# Antibody swaps against TusA

The target is bacterial tRNA 2-thiouridine synthesizing protein A (TusA): MKHFLDITRETCPMTFVKVKLKLAQINKGEQLEVLLNEGEPLENVPRSCEEQGFKVLSNEPTDEEGKHMLVIEK

The starting Fv, with heavy (H:) and light (L:) chains each numbered sequentially: VH: EVQLQQSGPELVKPGASVKISCKASGYISKYAMMNWVKQSPEKSLEWIGEMLLEEEYITYNQNFKAKATLTVDQSSSTAYMQLKSLTSEDSAVYYCARMVLRRVGGNYYSMDVWGTGTTVTVSS VL: DIQMTQSPASLSASVGATVTITCRTSENINNKLAWYQQRQGKSPQLLVYAASNLEDGVPSRFSGSGSGTQYSLKINSLQSEDVARYYCQHSYRFPDTFGGGTQLEIK

Co-folded model of the target and the binder:
Amino acid sequence: MKHFLDITRETCPMTFVKVKLKLAQINKGEQLEVLLNEGEPLENVPRSCEEQGFKVLSNEPTDEEGKHMLVIEK
Amino acid sequence: EVQLQQSGPELVKPGASVKISCKASGYISKYAMMNWVKQSPEKSLEWIGEMLLEEEYITYNQNFKAKATLTVDQSSSTAYMQLKSLTSEDSAVYYCARMVLRRVGGNYYSMDVWGTGTTVTVSS
Amino acid sequence: DIQMTQSPASLSASVGATVTITCRTSENINNKLAWYQQRQGKSPQLLVYAASNLEDGVPSRFSGSGSGTQYSLKINSLQSEDVARYYCQHSYRFPDTFGGGTQLEIK
């Protein structure tokens, strides 16, 4: 099952906080797509996810300049 | 077609609380969020906050965190906003509005459906 | 917070005229801008999203344009039913903010 979260309107520290809250609401083995901005979120969110034991499955630029789609497995 | 029917006008005394309802009829996509907006008597608009009808994912404008509480009853597709410790500065028309995500070469949000409005008058 | 400076605050024009309302933002909002119309005693209605996309059902005499920090709403061939208050709004990052509004009248 694949879930979606847009954090492009958030700023630090709420970027990873909201990702973590969303991951807590989904089941193990489910995936979360995260739309995020380049810069601090792109540097911090994937690293913080891996540090907490989540798998980062992909991290791709999108059609919108300055935005990435991150896929995380719980 | 989505319509947002709000509860009727409120005349209340200072210090009271009021709970405004916003009932959605029709289809609500999983990307839509319910927003709340205050319109002052001077016609300025202020964004209060945003929530999903399906979850506890709420973002408040910091100016309203101590004033407003957003909730939802998913079974009735009804969003609520409670305003507490009312003063004359809270006298306004309050709108709910559906915020939708459109993907047109990027991700764009807009309030495409607005509720009927609820006038709150705080008397002295 | 992102400041939205809307101008003019009010304007008056004849039926058939072309009018332009501007919205200037304190930082680049990447076309994350919408325009709303509010007729007297009614709820706001969406006119334009993503800076330039006309919402379904809105007359083609309305158009949005701009980028970066400067955006405009243009009304060609002004009609009496266009008497309303107009607002710009960004959704680039929280909190969303609105312009101060523009009151349009027919002279």
């Amino acid at each position: 099952m694949k879930h979606f979260l847009d954090i492009t309107r958030e700023t630090c520290p709420m970027t990873f906080v909201k990702v973590k809250l969303k991951l807590a609401q989904i089941n193990k083995g489910e995936q979360l797509e995260v739309l995020l901005n380049e810069g601090e979120p792109l540097e911090n969110v994937p690293r913080s996810c891996e540090e907490q034991g989540f798998k980062v499955l992909s991290n791709e630029p999108t059609d919108e300049e300055g935005k990435h789609m991150l896929v995380i497995e719980k | 077609e989505v319509q947002l029917q709000q509860s009727g006008p409120e005349l209340v005394k200072p210090g009271a609380s009021v709970k405004i309802s916003c009932k959605a009829s029709g289809y609500i996509s999983k990307y839509a969020m319910m927003n709340w907006v205050k319109q002052s008597p001077e016609k300025s608009l202020e964004w209060i906050g945003e929530m999903l009808l399906e979850e506890e994912y709420i973002t408040y404008n910091q100016n309203f965190k101590a004033k407003a509480t957003l909730t939802v009853d998913q079974s009735s597709s009804t969003a609520y906003m409670q305003l507490k410790s009312l003063t004359s500065e809270d006298s306004a028309v309050y709108y709910c509005a559906r915020m939708v995500l459109r993907r047109v070469g990027g991700n764009y949000y807009s309030m495409d459906v607005w509720g009927t409005g609820t006038t709150v008058t705080v008397s002295s | 917070d992102i400041q939205m400076t809307q101008s003019p605050a009010s304007l008056s024009a004849s039926v058939g005229a072309t009018v332009t309302i501007t919205c200037r933002t304190s930082e680049n909002i990447n076309n994350k801008l919408a325009w709303y119309q509010q007729r007297q005693g009614k709820s706001p209605q969406l006119l334009v999203y993503a800076a330039s996309n006309l919402e379904d059902g809105v007359p083609s005499r309305f158009s949005g344009s701009g980028s970066g920090t400067q955006y405009s709403l243009k009304i060609n061939s002004l009609q009496s039913e266009d008497v309303a208050r107009y607002y710009c709004q960004h959704s680039y990052r929280f909190p969303d903010t609105f312009g101060g509004g523009t009151q349009l009248e027919i002279k």

All structures and binding changes here are computed predictions, not measurements.

## Trial 1: H:E55D/H:Y57N

In CDR-H2, H:Glu55 grazes target Gln25, while H:Tyr57 packs against target Leu5 and Lys18. Is predicted binding preserved, improved or reduced following H:E55D/H:Y57N?

Improved, and this becomes the working design. H:Asp55 forms a salt bridge with target Lys22, and H:Asn57 hydrogen-bonds to Lys18. Short polar side chains seem to suit these helix lysines, though neither swap can be credited alone.

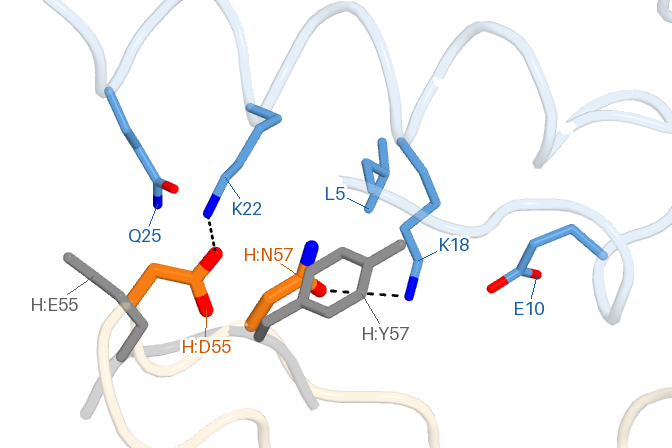
H:E55D/H:Y57N near target Lys18, Lys22 and Gln25, with old side chains gray, new ones orange and target residues blue. Each close-up shows one of several predicted models, with close polar atoms joined by dashes; some don't hold up in repeat predictions, and the text doesn't count them.

## Trial 2: H:Y109G

H:Tyr109 in CDR-H3 hydrogen-bonds to target Asp6 and packs against Asp6 and Arg9. Will H:Y109G let the modelled binder engage more strongly?

No, far less strongly, so it is dropped. The model cannot place the binder reliably. Glycine offers neither ring nor hydroxyl, which probably removes an anchor.

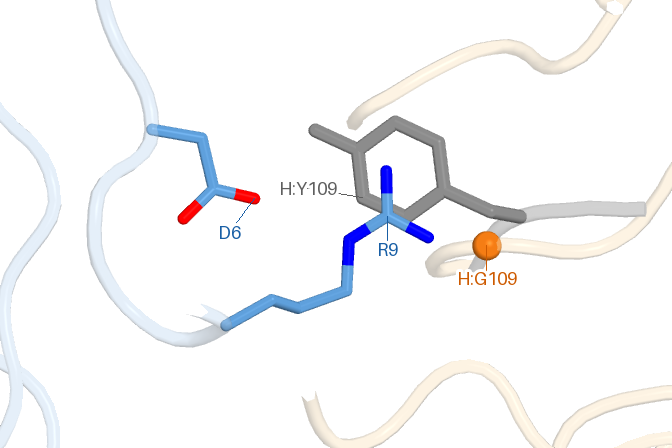
H:Y109G with target Asp6 and Arg9.

## Trial 3: H:R103Y/L:F94Y

H:Arg103 in CDR-H3 has no consistent target partner. L:Phe94 in CDR-L3 packs against target Arg9 and Glu10 and makes a backbone-to-backbone hydrogen bond with Arg9. Classify predicted binding after H:R103Y/L:F94Y as increased, decreased or unchanged.

Greatly decreased, and both are discarded. With no trustworthy pose, contacts cannot show whether the lost charge or the added hydroxyl at L:94 matters.

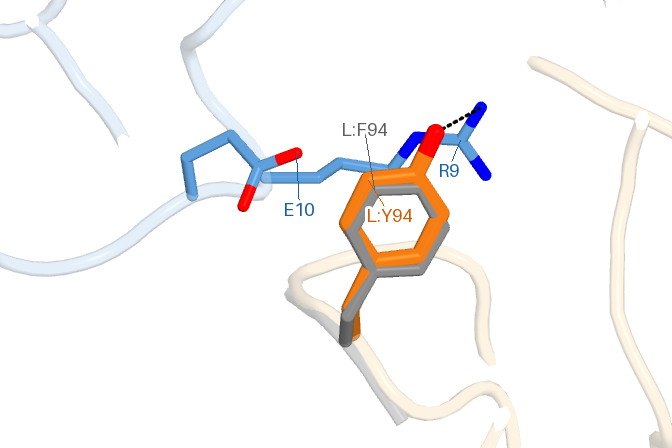
L:F94Y with target Arg9 and Glu10.

## Trial 4: H:N107Y

H:Asn107 in CDR-H3 rests against target Leu35 and hydrogen-bonds through its backbone to Glu64. Would H:N107Y help or hurt the predicted interaction?

Help, greatly, and it joins the working design. H:Tyr107 keeps both contacts and also packs against target Thr62. The long side chain likely fills the space between strand and loop, outweighing a new like-charge approach of L:Lys32 to target Lys67.

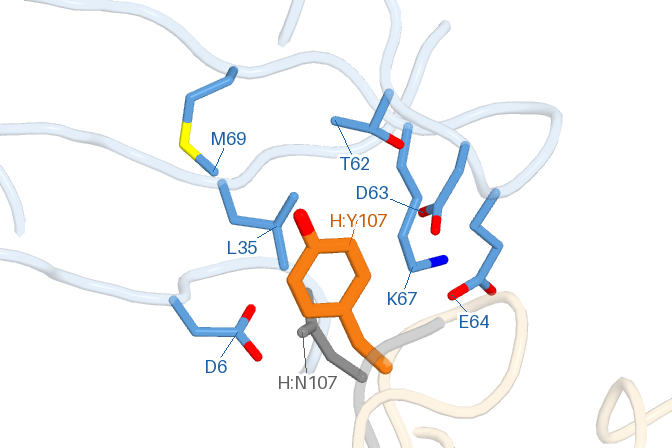
H:N107Y with target Leu35, Thr62, Glu64 and neighbours.

## Trial 5: H:R103Y/H:Y107F

H:Arg103 now forms a salt bridge with target Asp63, while H:Tyr107 touches Leu35, Thr62 and Glu64. Categorise the predicted effect of H:R103Y/H:Y107F: affinity-enhancing, affinity-reducing or affinity-neutral.

Strongly affinity-reducing in the model, so neither stays. H:Tyr103 makes only a hydrogen bond to Asp63, and H:Phe107, lacking the hydroxyl, loses Thr62. Either loss could be responsible.

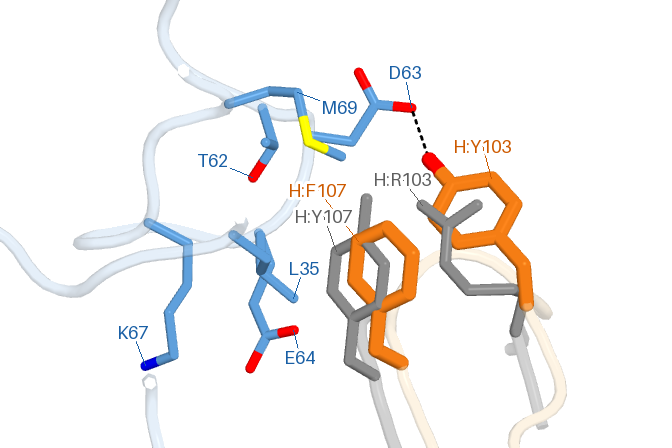
H:R103Y/H:Y107F with target Leu35, Thr62, Asp63 and Glu64.

## Trial 6: H:L101F/H:R103K

In CDR-H3, H:Leu101 brushes target Phe4, and H:Arg103 pairs with Asp63. Predict the consequence of H:L101F/H:R103K for target engagement.

Probably much weaker engagement, and the pair is dropped. H:Phe101 packs against Phe4, H:Lys103 keeps the salt bridge, and the light chain gains polar contacts. These favorable-looking contacts do not explain the result.

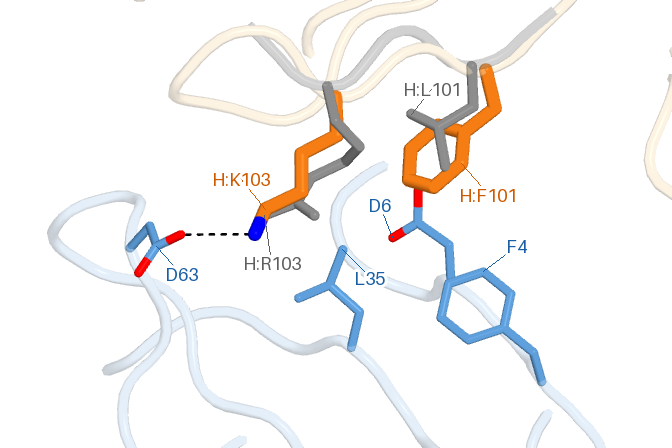
H:L101F/H:R103K with target Phe4 and Asp63.

## Trial 7: H:L101V/L:F94D

H:Leu101 only skims target Phe4, whereas L:Phe94 lies against Arg9 and Glu10. Is modelled binding preserved, improved or reduced following H:L101V/L:F94D?

Reduced, so the working design stands. The binder docks differently, with H:Val101 against target Pro13 and Val17, and L:Asp94 against Ala24 and paired with Lys74. Placing an acid beside Glu10 may disfavor the original pose, though the valine could contribute.

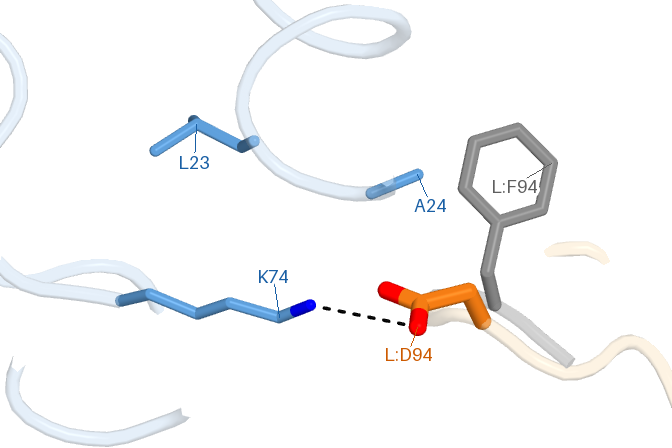
L:F94D with target Leu23, Ala24 and Lys74, the earlier binder overlaid on the variant's pose.

## Trial 8: H:Y107L

H:Tyr107 spans target Leu35 and Thr62, its backbone bonded to Glu64. Will H:Y107L let the binder engage more strongly in the prediction?

No, far less strongly, and tyrosine stays. H:Leu107 retains Leu35 and Glu64 but misses Thr62. The H:Arg103 salt bridge and the packing of H:Tyr109 on Asp6 also vanish. Hydrophobicity alone seems insufficient: tyrosine's reach may steady the whole loop.

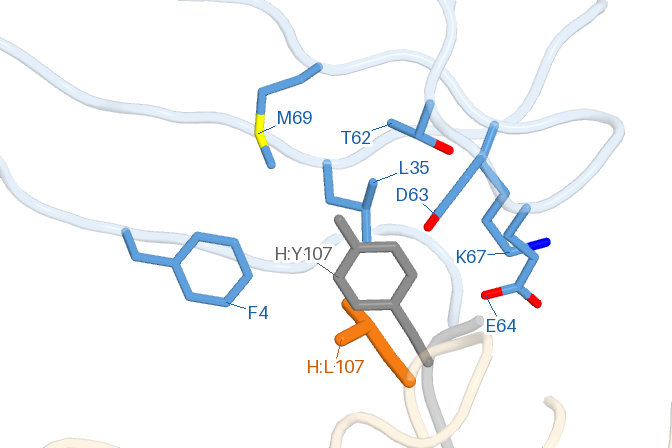
H:Y107L with target Leu35, Thr62, Asp63 and Glu64.

## Trial 9: H:E50P/H:I58L

In CDR-H2, H:Glu50 forms a salt bridge with target Arg9, and H:Ile58 grazes Lys18. Classify predicted binding after H:E50P/H:I58L as increased, decreased or unchanged.

Sharply decreased, and neither is kept. In a different pose, H:Pro50 brushes target Leu21 and the H:Leu58 backbone bonds to Gln25. Proline removes a charge partner for Arg9 and may distort the backbone, making it the likelier, though unproven, cause.

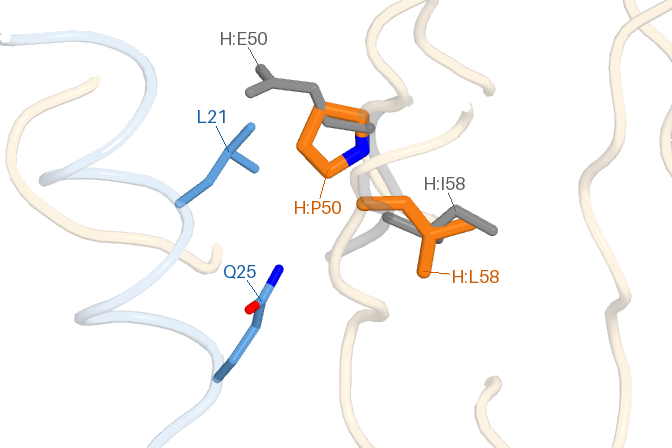
H:E50P/H:I58L with target Leu21 and Gln25, the earlier binder overlaid on the variant's pose.

## Trial 10: L:R93A

L:Arg93 in CDR-L3 packs against target Arg9. Would L:R93A help or hurt the modelled interaction?

Hurt, so arginine remains. L:Ala93 hardly reaches Arg9, although L:Asp96 gains a salt bridge to it. Arginines can stack despite their like charges, and losing that packing may cost more than the bridge returns.

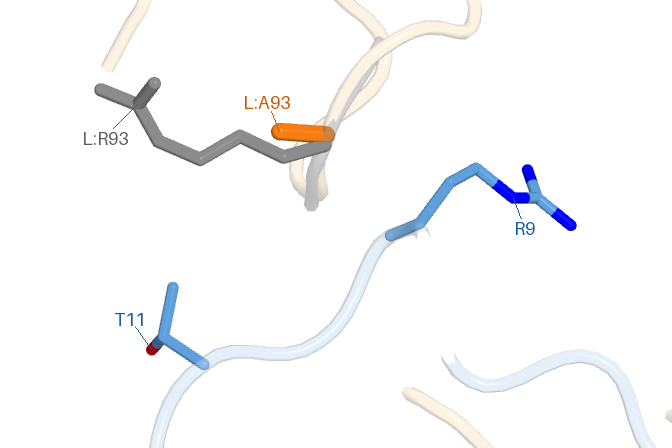
L:R93A with target Arg9 and Thr11.

## Trial 11: H:Y109E

H:Tyr109 lies against target Asp6 and Arg9, hydrogen-bonding to the former. Categorise the predicted effect of H:Y109E: affinity-enhancing, affinity-reducing or affinity-neutral.

Predicted to be strongly affinity-reducing, and discarded. The binder shifts to another pose, where H:Glu109 pairs with target Lys20. Like glycine, glutamate lacks the ring and hydroxyl, and its charge would probably repel Asp6.

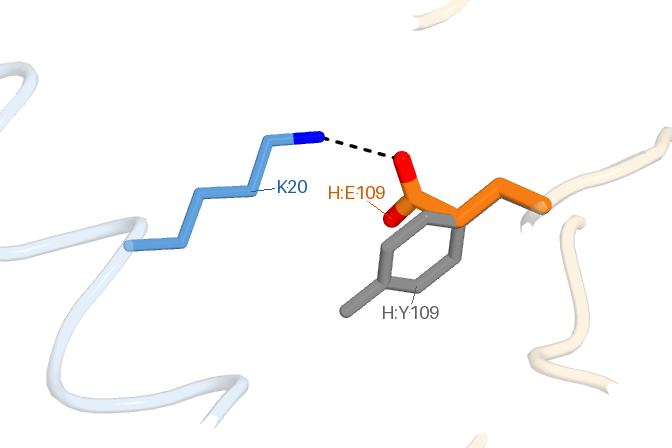
H:Y109E with target Lys20, the earlier binder overlaid on the variant's pose.

## Trial 12: L:F94M

L:Phe94 covers target Arg9 and Glu10 and bonds to the Arg9 backbone. Predict the consequence of L:F94M for target engagement.

Probably much weaker engagement, so phenylalanine stays. L:Met94 keeps both Arg9 contacts but loses Glu10, and gains elsewhere do not compensate. A flat, nonpolar ring seems to fit this loop better than a flexible chain.

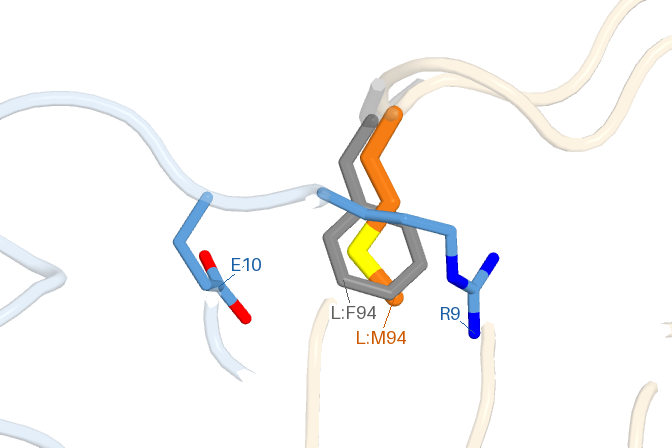
L:F94M with target Arg9 and Glu10.

## Trial 13: H:I58Y/H:G106S

H:Ile58 lightly touches target Lys18, and H:Gly106 in CDR-H3 skims Asp63 and Glu64. Is predicted binding preserved, improved or reduced following H:I58Y/H:G106S?

Greatly reduced, and both are dropped. H:Tyr58 stays marginal. H:Ser106 packs against and hydrogen-bonds to Glu64, but H:Tyr107 loses both Thr62 and its own Glu64 bond. The serine may displace its neighbour, though it is not tested alone.

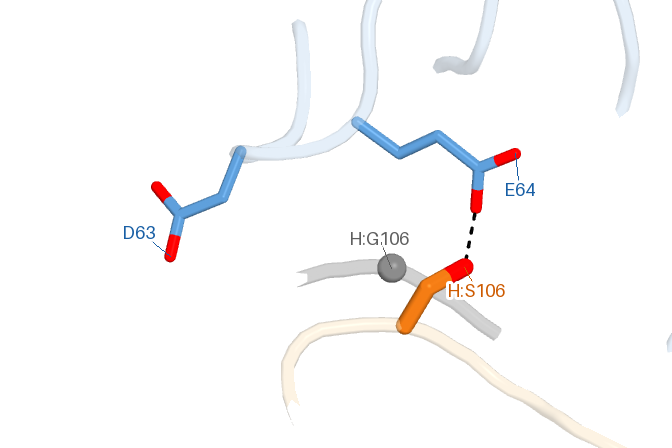
H:G106S with target Asp63 and Glu64.

## Trial 14: H:G105S/L:K32R

H:Gly105 in CDR-H3 brushes target Asp63 and Glu64. L:Lys32 in CDR-L1 pairs with Glu64 and sits near Lys67. Will H:G105S/L:K32R let the modelled binder engage more strongly?

No, less strongly, so neither carries forward. L:Arg32 mirrors the lysine's contacts, and H:Ser105 finds no stable partner. H:Tyr107 again loses Thr62 and Glu64, suggesting that this loop needs its glycines or is crowded by the arginine.

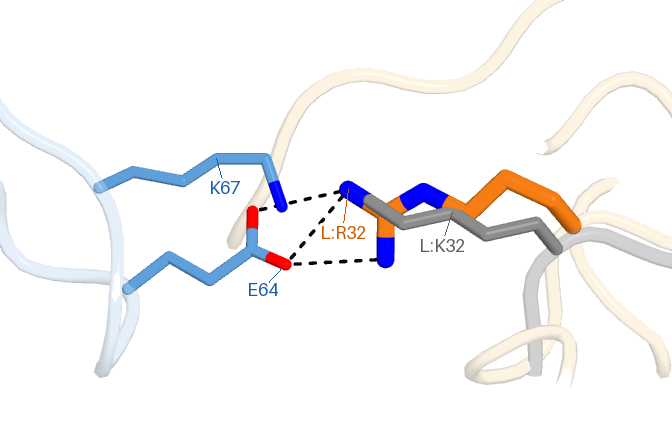
L:K32R with target Glu64 and Lys67.

## Trial 15: H:N57W/H:R103K

H:Asn57 hydrogen-bonds to target Lys18, and H:Arg103 pairs with Asp63. Classify predicted binding after H:N57W/H:R103K as increased, decreased or unchanged.

Decreased, and the working design stands. H:Trp57 trades the hydrogen bond for packing on Lys18 and Leu21, H:Lys103 has no lasting contact, and H:Tyr107 loses Thr62. The added packing apparently cannot offset these losses, and either swap could be the cause.

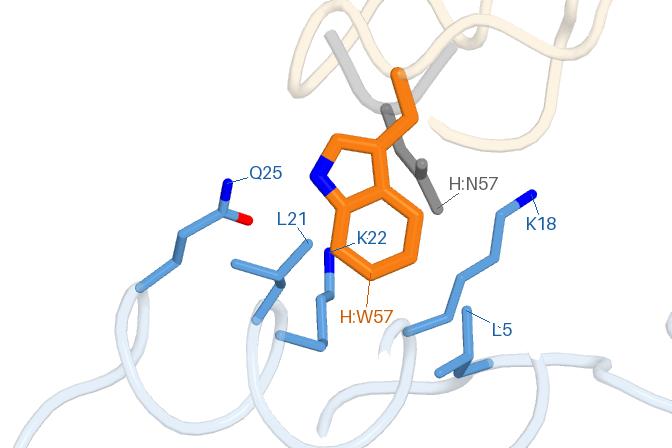
H:N57W with target Lys18, Leu21 and neighbours.

## Trial 16: H:L52I/L:S91I

H:Leu52 in CDR-H2 has no regular target contact, and L:Ser91 in CDR-L3 grazes target Arg9. Would H:L52I/L:S91I help or hurt the predicted interaction?

Help, and both enter the working design. Neither isoleucine adds a direct contact, but H:Tyr107 now also packs against target Met69, and L:Asp96 pairs with Arg9. That bridge also appears in poorer variants, so it cannot explain the gain alone. One or both swaps may subtly reposition the loops.

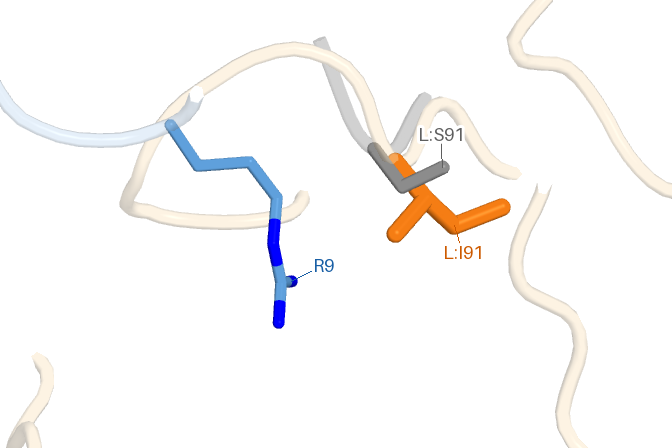
L:S91I with target Arg9.

## The resulting design

The best design carries H:L52I/H:E55D/H:Y57N/H:N107Y/L:S91I. Its modelled interface is confident, and it is predicted to bind far better than the start.

Its sequence: VH: EVQLQQSGPELVKPGASVKISCKASGYISKYAMMNWVKQSPEKSLEWIGEMILEDENITYNQNFKAKATLTVDQSSSTAYMQLKSLTSEDSAVYYCARMVLRRVGGYYYSMDVWGTGTTVTVSS VL: DIQMTQSPASLSASVGATVTITCRTSENINNKLAWYQQRQGKSPQLLVYAASNLEDGVPSRFSGSGSGTQYSLKINSLQSEDVARYYCQHIYRFPDTFGGGTQLEIK

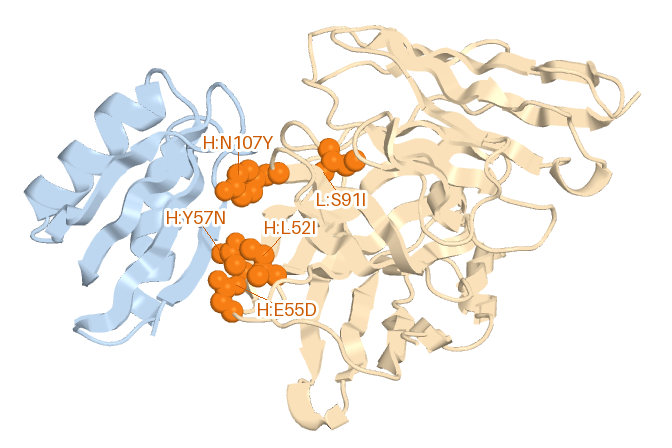
The whole final complex, target pale blue and binder pale orange, with side chains that differ from the start as orange spheres.

## What this target wants

The predictions favor three aromatic anchors: H:Tyr107 across target Leu35, Thr62 and Met69, H:Tyr109 on Asp6, and L:Phe94 over Arg9 and Glu10. Each fares much worse when replaced on its own by the non-aromatic residues tried.

Around them, the favored design matches charges. H:Glu50 and L:Asp96 meet target Arg9, H:Glu54 and H:Asp55 meet Lys22, and polar H:Asn57 and H:Thr59 bond to Lys18. Basic H:Arg103 and L:Lys32 face target Asp63 and Glu64. Many of these roles rest on modelled contacts or paired swaps, so they are less certain.

The predictions argue against trimming L:Arg93 to alanine or putting an acid at H:109, and more tentatively against an acid at L:94, proline at H:50, or replacing H:Arg103, H:Gly105 or H:Gly106. New contacts seem worth little when they come at the expense of the anchors.